# Editing a nanobody against a DUF433 protein

The target is a DUF433 domain-containing protein from the Terrabacteria group.

Target sequence: MPLPWIEKSQPEWNFLVSRPHKWRKQLYIKGTKIPASTVWSGTRTNKLTPEEAAENWDIPLKAVLEAIKYCEQNRDLLKMEALEERHLLEAAGIICEPEDSH

Starting nanobody (the binder), numbered sequentially: EVQLVESGGGLVQAGGFLRLSCELRGSTRIFKRMAWFRQAPGKEREFVAGMDSGGTTYEFVKGRFTISRDNAKSTVYLQMSSLKPEDTAIYFCARLDYDGSLLDPDDYDYWGRGTQVTVSS

This is the structural model for those sequences.
Amino acid sequence: MPLPWIEKSQPEWNFLVSRPHKWRKQLYIKGTKIPASTVWSGTRTNKLTPEEAAENWDIPLKAVLEAIKYCEQNRDLLKMEALEERHLLEAAGIICEPEDSH
Amino acid sequence: EVQLVESGGGLVQAGGFLRLSCELRGSTRIFKRMAWFRQAPGKEREFVAGMDSGGTTYEFVKGRFTISRDNAKSTVYLQMSSLKPEDTAIYFCARLDYDGSLLDPDDYDYWGRGTQVTVSS
């Protein structure tokens, strides 16, 4: 289904936009449905360079750099959103474990 | 071009185990959200297990199946244990590149051809 696209530009960010979502409030990579936190978390935990991350998600290098900066500035929001997703999945009977879980 | 190639299916006795493999081929990287789905005849595809780009796994609490990966081989695995005849199905590997529902097969962008698992009593 084609997305009815309503991106809202942000004055501070060239490559991050807001978009409607039931519970996510974080910004997304402009022109995509990729949340900034997906790029940030995946880059960090897989020890990717920003260049490798840009190739992995097929987005501009500058978008990767903005996603990282944005996520570092908004850690509390991202923590609350990760908890919300976890709660929804746990209600469906699914457990979420990090790759190196303890 | 992205290709997902499943292997490791076959006929196994109840109580047995199998390990399914999904090799990612083509020019793209493995660091995307991956999942296993299954489909028995006359039923809809259903989520089995998943893994996001950061390596977080999503598995049923009461399930008998675990997902893992080997980044060096660009391969995702499904370890199946205590198999039952009810697990008989075609098992599919899938990749989700964008924000979508982990559990909804319609949100996934790429699919393998599937591998048959048949569990006999």

All structures and outcomes here come from computation, and no affinity has been measured.

## Design 1

Problem: D99L and L102A alter the binder's CDR3. The starting nanobody cannot be placed reliably on the target, so its contacts are unknown. Is this variant a predicted downgrade?

Solution: Yes, a downgrade. Its placement is also uncertain, so contacts offer no explanation. The start remains the running best.

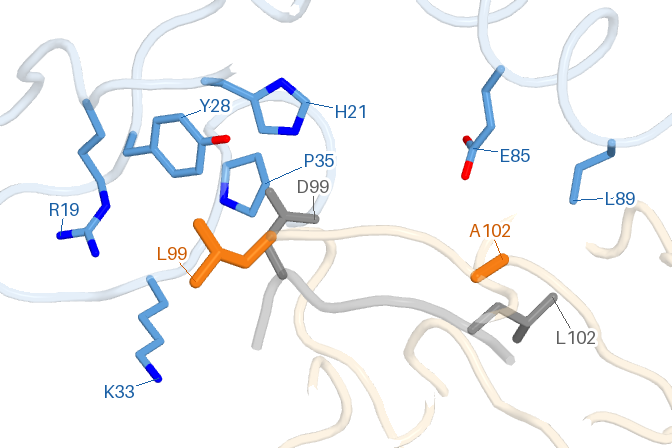
D99L and L102A near target Tyr28, Lys33 and Leu89, with old side chains gray, new ones orange and target residues blue. These views use one predicted model apiece and draw its polar contacts as dashes; the discussion ignores those that don't recur across predictions.

## Design 2

Problem: G54A and Y58L alter CDR2, where contacts are likewise unknown. Indicate whether they raise, lower or preserve predicted binding.

Solution: They lower it. No dependable binding mode emerges to show why, and both are dropped.

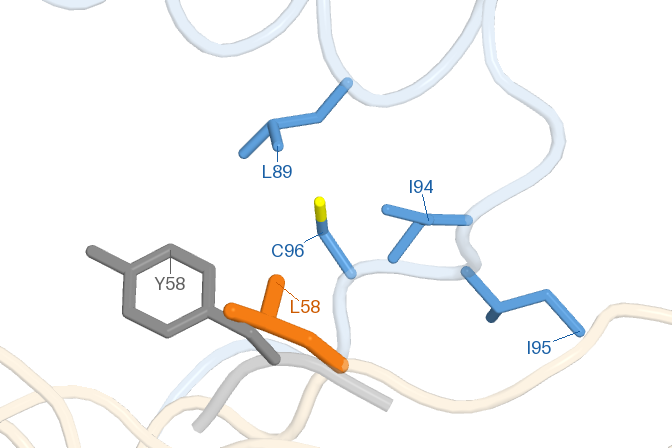
Y58L beside target Leu89, Ile94, Ile95 and Cys96.

## Design 3

Problem: R33L in CDR1 and D99V in CDR3 make two charged residues hydrophobic, neither with known partners. Is the change neutral for predicted binding?

Solution: Yes, about neutral. Placement remains unresolved, and the start stays the running best.

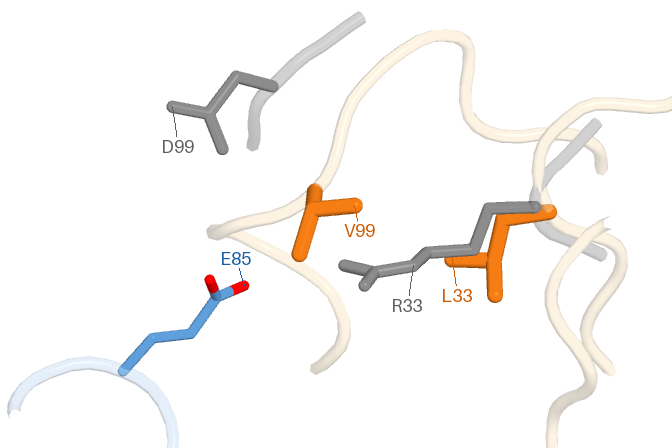
D99V and R33L with target Glu85, the old binder superimposed on the new pose.

## Design 4

Problem: E59M removes a negative charge from CDR2, at a position with no established contacts. Does it reduce the predicted hold on the target?

Solution: No, the hold becomes firmer. A credible pose appears, with binder Met59 hydrogen-bonded backbone to backbone with Ile95 in a target strand. That bond needs no particular side chain, so the benefit may come from placing an uncharged residue beside this largely hydrophobic stretch. This becomes the running best.

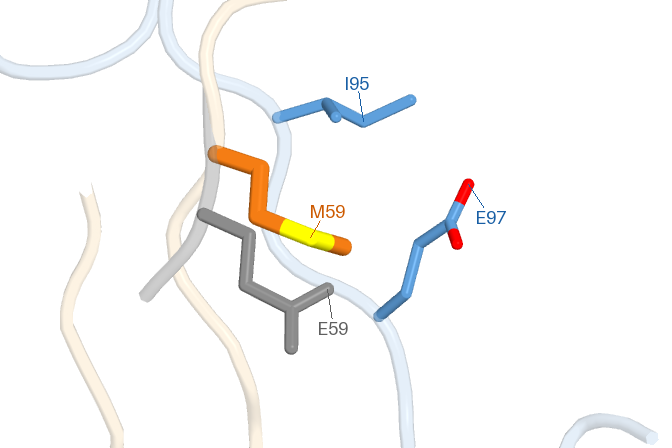
E59M beside target Ile95 and Glu97.

## Design 5

Problem: G55H changes a CDR2 glycine whose backbone bonds to that of target Glu99. Y98S shrinks a CDR3 tyrosine resting on target Ile34. How is predicted binding affected?

Solution: Positively. Binder His55 hydrogen-bonds to target Asn46 and lies against Glu99, while binder Ser98 meets target Lys33. Binder Phe31 also takes over from Ile30 against target Asn46, Leu48 and Asn56. Histidine's polar ring plausibly helps, though neither edit is isolated. Both join the running best.

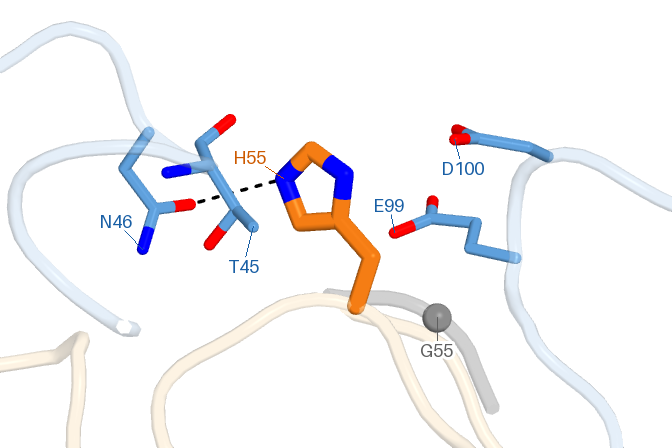
G55H among target Thr45, Asn46, Glu99 and Asp100.

## Design 6

Problem: S53I replaces a CDR2 serine that bonds to target Thr38's backbone and, through its own backbone, to Asn46. L102G removes a CDR3 side chain touching target Leu89. Is predicted binding stronger or weaker?

Solution: Weaker. The pose moves, binder Ile53 only grazes target Thr45, and Gly102 has no lasting partner. Binder Phe31 yields its place to Ile30. Lost hydrogen bonds or lost hydrophobic contact could each be responsible. Neither edit is kept.

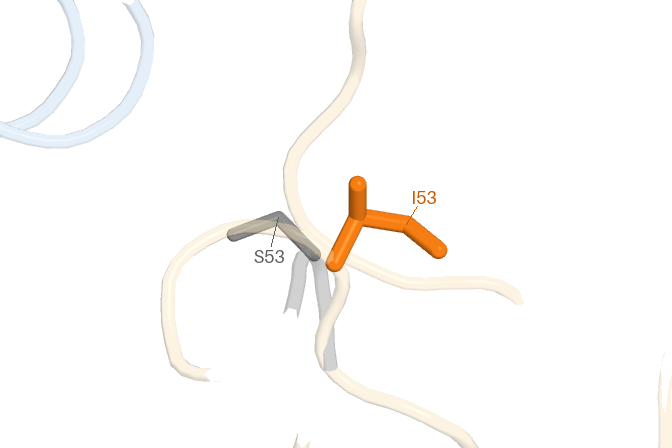
S53I, with the old binder superimposed on the new pose and no target residue near enough to draw.

## Design 7

Problem: R33F replaces a CDR1 arginine that pairs with target Glu85 but sits near the positive Arg24. G54A enlarges a glycine skimming target Gly42, Thr45 and Asn46. S98H changes the serine against target Lys33. Should we expect a downgrade from the running best?

Solution: No, a predicted upgrade. Binder Phe33 makes no persistent contact, Ala54 rests on target Ser41, and His98 stays against target Lys33. Binder Asp99 gains a salt bridge to target Arg24. Removing charge repulsion may outweigh losing the Glu85 pairing, but the edits' contributions cannot be separated. All three carry forward.

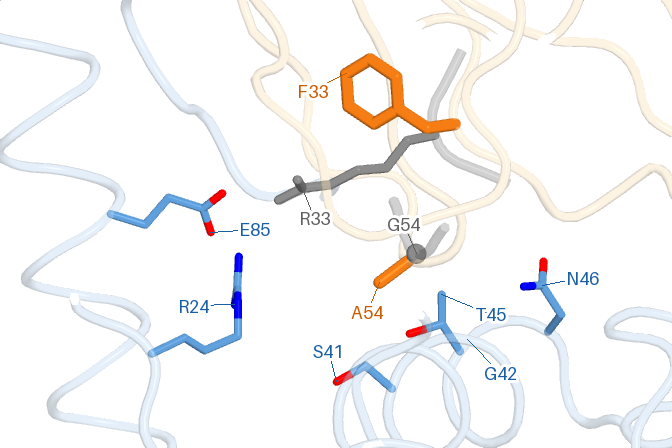
G54A and R33F with target Arg24, Ser41, Asn46 and Glu85.

## Design 8

Problem: In CDR2, T56S trims a threonine touching target Pro98, and Y58L replaces a tyrosine lying across target Leu89, Ile94 and Cys96. Do they raise, lower or preserve predicted binding?

Solution: They lower it sharply. The binder shifts, Ser56 loses contact, and Leu58 makes only a backbone bond to target Glu97. Binder Arg29 loses its salt bridge to target Glu55. The smaller side chains probably leave the hydrophobic surface poorly covered. Both are discarded.

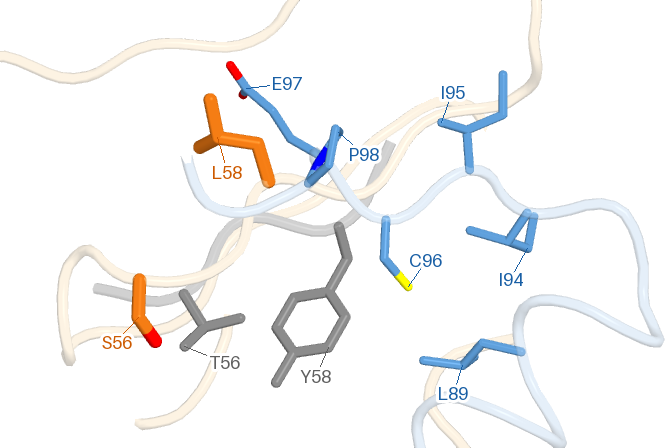
Y58L and T56S along target Leu89 and Ile94 through Pro98.

## Design 9

Problem: M59E restores glutamate at the position backbone-bonded to target Ile95. D97A changes a CDR3 aspartate that brushes target Ile34. Is the pair predicted to be neutral?

Solution: No, it is strongly detrimental. Binder Glu59 keeps the backbone bond, Ala97 makes no steady contact, and Arg29 loses target Asp58. Charge at binder position 59 again looks unfavorable, perhaps because target Glu97 is nearby, though D97A may contribute. The running best stands.

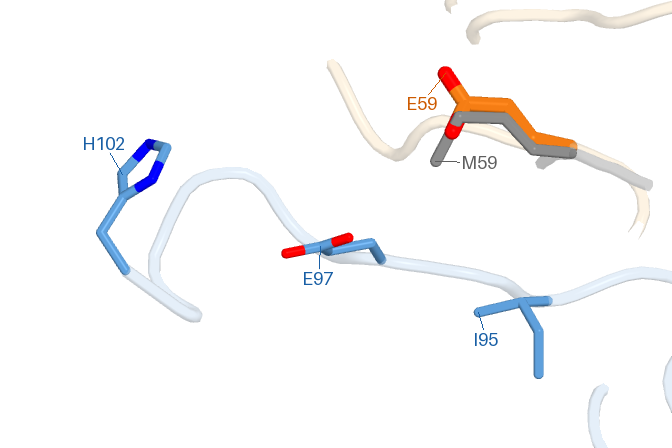
M59E near target Ile95, Glu97 and His102.

## Design 10

Problem: S53L enlarges the CDR2 serine whose backbone bonds to target Asn46. Does it loosen the modelled hold?

Solution: Yes, greatly. Binder Leu53 presses against target Thr38 and Gly42, but the Asn46 bond disappears, as do binder Arg29's links to target Glu55 and Asp58. A bulky residue seems to fit poorly against this helix, consistent with Design 6. Serine stays.

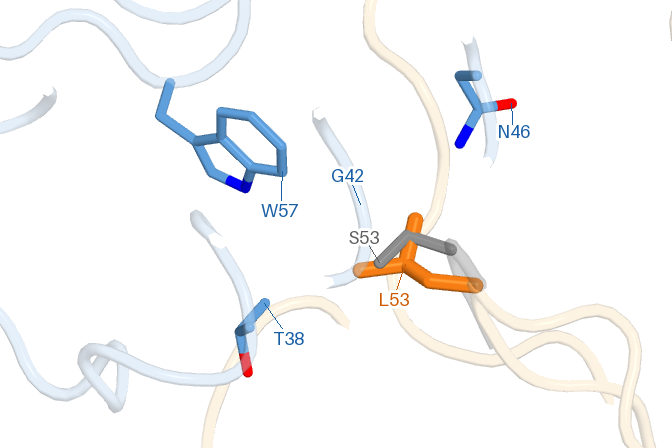
S53L among target Thr38, Gly42, Asn46 and Trp57.

## Design 11

Problem: F31V shrinks the CDR1 phenylalanine that contacts target Asn46, Leu48 and Asn56 and bonds to Asn56 through its backbone. What happens to predicted binding?

Solution: It suffers. Binder Val31 keeps the backbone bond and reaches target Gly42 and Trp57, but loses Leu48. Valine probably cannot cover the surface as a broad ring does. Phenylalanine stays.

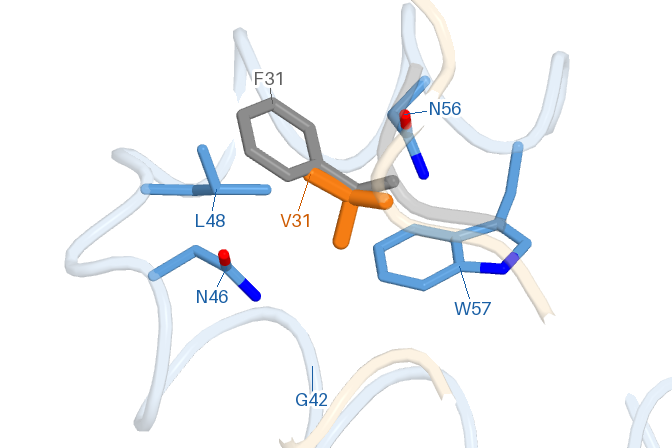
F31V among target Gly42, Asn46, Leu48, Asn56 and Trp57.

## Design 12

Problem: Y58L, alone this time, replaces the binder's ring over target Leu89, Ile94 and Cys96. Is predicted binding stronger or weaker?

Solution: Much weaker. The binder can no longer be placed with confidence. Hydrophobicity alone appears insufficient here, and tyrosine's flat, wide surface is probably what matters. The edit is dropped.

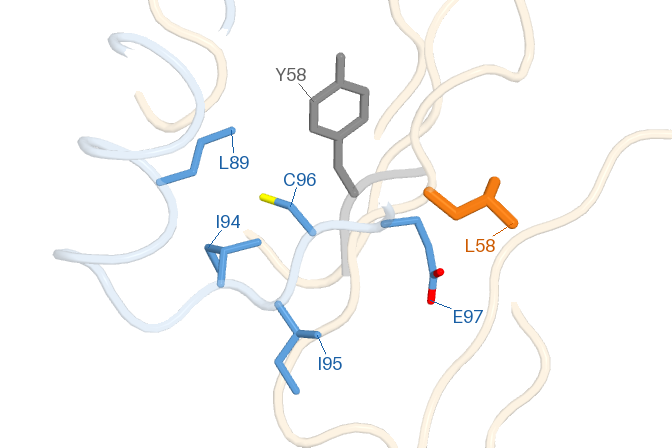
Y58L beside target Leu89, Ile94, Cys96 and Glu97.

## Design 13

Problem: F31D puts a carboxylate where the binder's ring meets target Asn46, Leu48 and Asn56. Is this a predicted downgrade?

Solution: Yes, a large one, and no reliable pose remains. Aspartate likely sacrifices the ring's packing while bringing charge against a leucine. The running best is unchanged.

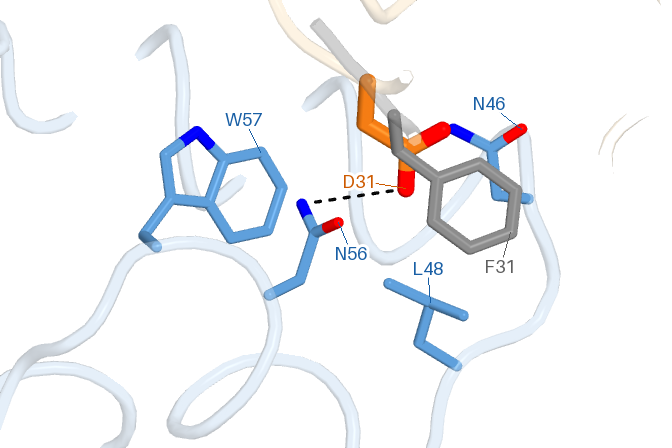
F31D near target Asn46, Leu48, Asn56 and Trp57.

## Design 14

Problem: F31Y adds a hydroxyl to that same ring. D52N neutralizes a CDR2 aspartate with no regular target partner. Indicate whether predicted binding rises, falls or holds.

Solution: It rises. Binder Tyr31 keeps phenylalanine's contacts and backbone bond, while Asn52 still has no partner. The contacts therefore do not explain the gain, and either edit could be responsible. Both enter the running best.

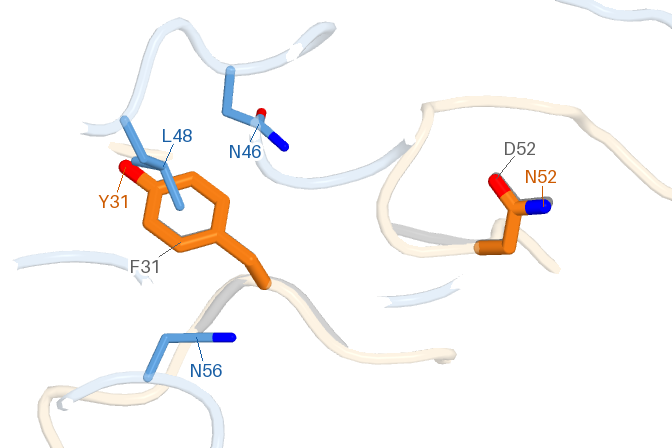
F31Y against target Asn46, Leu48 and Asn56.

## Design 15

Problem: Y31Q replaces the tyrosine on target Asn46, Leu48 and Asn56. D97T changes the CDR3 aspartate lightly touching target Ile34. Is this neutral for computed binding?

Solution: No, it is highly detrimental. Binder Gln31 retains only target Asn46, Thr97 has no consistent contact, and Arg29 loses target Asp58. Losing the ring is a plausible cause, although Design 9 also replaces binder Asp97 and fares badly. Neither edit is kept.

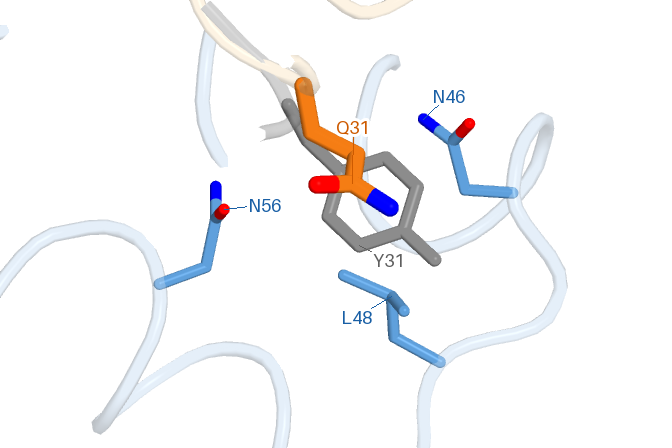
Y31Q near target Asn46, Leu48 and Asn56.

## Design 16

Problem: T28I changes a CDR1 threonine just within reach of target Glu55. L102Y enlarges the CDR3 leucine against target Leu89. Is the predicted hold reduced?

Solution: Yes, severely. Binder Ile28 meets target Asn56, and Tyr102 keeps Leu89 while hydrogen-bonding to target Glu85. However, binder Arg29 loses target Glu55 and Asn56. The new contacts apparently fail to offset a disturbed CDR1, and both edits are dropped.

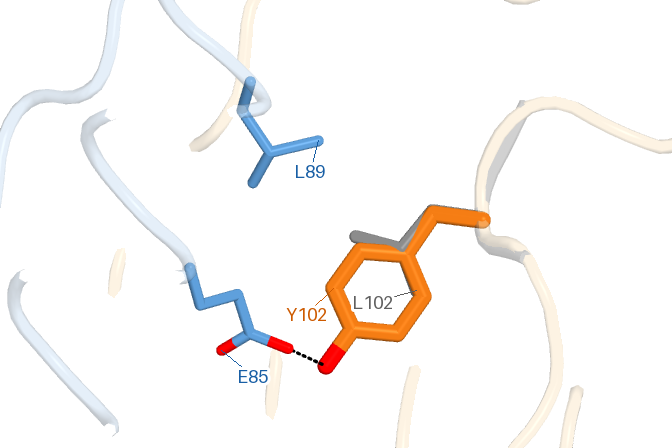
L102Y beside target Glu85 and Leu89.

## Design 17

Problem: Y31L replaces the ring on target Asn46, Leu48 and Asn56, while A54D charges the CDR2 alanine against target Ser41. How does predicted binding respond?

Solution: Negatively. Binder Leu31 keeps tyrosine's partners, and Asp54 hydrogen-bonds to target Ser41. Yet binder Arg29 loses its salt bridge to target Glu55, and Ile30 its backbone bond to target Asn56. Either the missing ring or the added charge may unsettle CDR1. The running best stands.

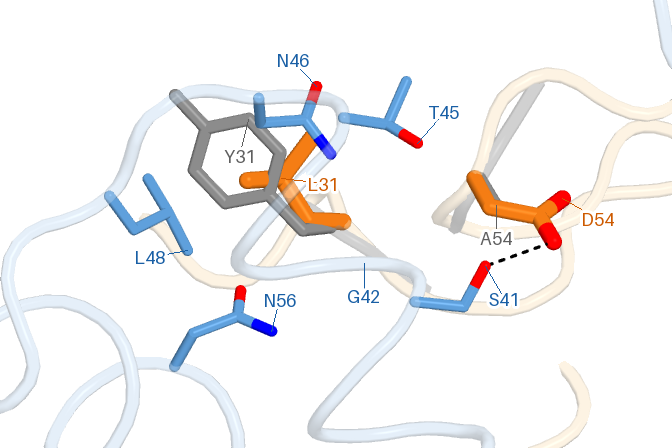
Y31L and A54D with target Ser41, Asn46, Leu48 and Asn56.

## Design 18

Problem: R29D reverses the charge of a CDR1 arginine salt-bridged to target Glu55 and Asp58. S53T adds a methyl to the serine backbone-bonded to target Asn46. Is predicted binding stronger or weaker?

Solution: Far weaker. Binder Asp29 touches only target Asn56, whereas Thr53 keeps its bond and adds target Trp57. Facing acidic residues with another acid is the likelier cause, though it is not tested alone. Neither edit is kept.

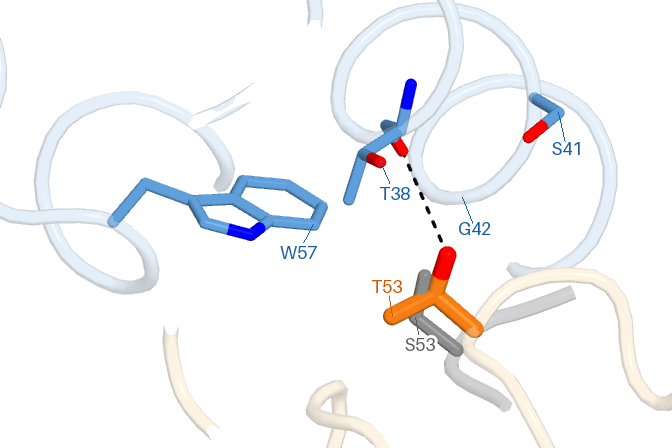
S53T among target Thr38, Ser41, Gly42 and Trp57.

## What the target wants

Design 14 is the overall best, with a confident modelled interface and far better predicted binding than the start. It carries F31Y, R33F, D52N, G54A, G55H, E59M and Y98H.

Final sequence: EVQLVESGGGLVQAGGFLRLSCELRGSTRIYKFMAWFRQAPGKEREFVAGMNSAHTTYMFVKGRFTISRDNAKSTVYLQMSSLKPEDTAIYFCARLDHDGSLLDPDDYDYWGRGTQVTVSS

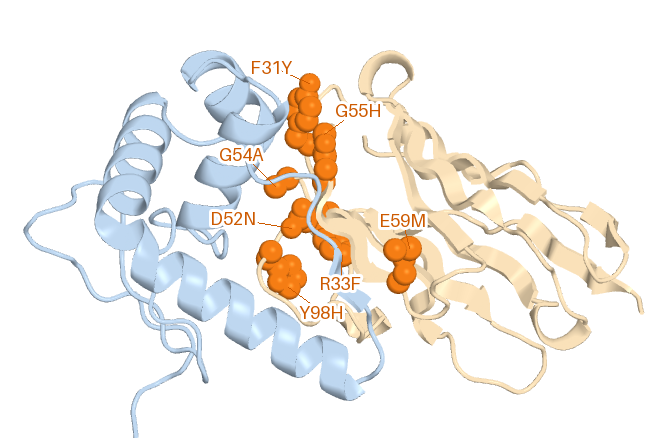
The final complex, with the target pale blue, the binder pale orange and side chains that differ from the start as orange spheres.

In CDR1, the predictions favor a positive residue at binder position 29, facing target Glu55 and Asp58, and an aromatic ring at 31, against target Asn46, Leu48 and Asn56.

In CDR2, they favor small residues at 53 and 54 beside the target helix, and histidine at 55 reaching target Asn46 and Glu99. Binder Thr57 and an uncharged Met59 pair backbones with target Glu97 and Ile95, while Tyr58 covers target Leu89, Ile94 and Cys96. Binder Phe47, Phe60, Leu102 and Leu103 extend that hydrophobic contact, and Asp99 pairs with target Arg24. Several of these preferences rest on combined edits or modelled contacts alone.

The predictions argue against bulk at binder position 53, losing the rings at 31 or 58, and acidic residues at 29, 31 or 59. They also disfavor gaining a local contact at the expense of binder Arg29's salt bridges.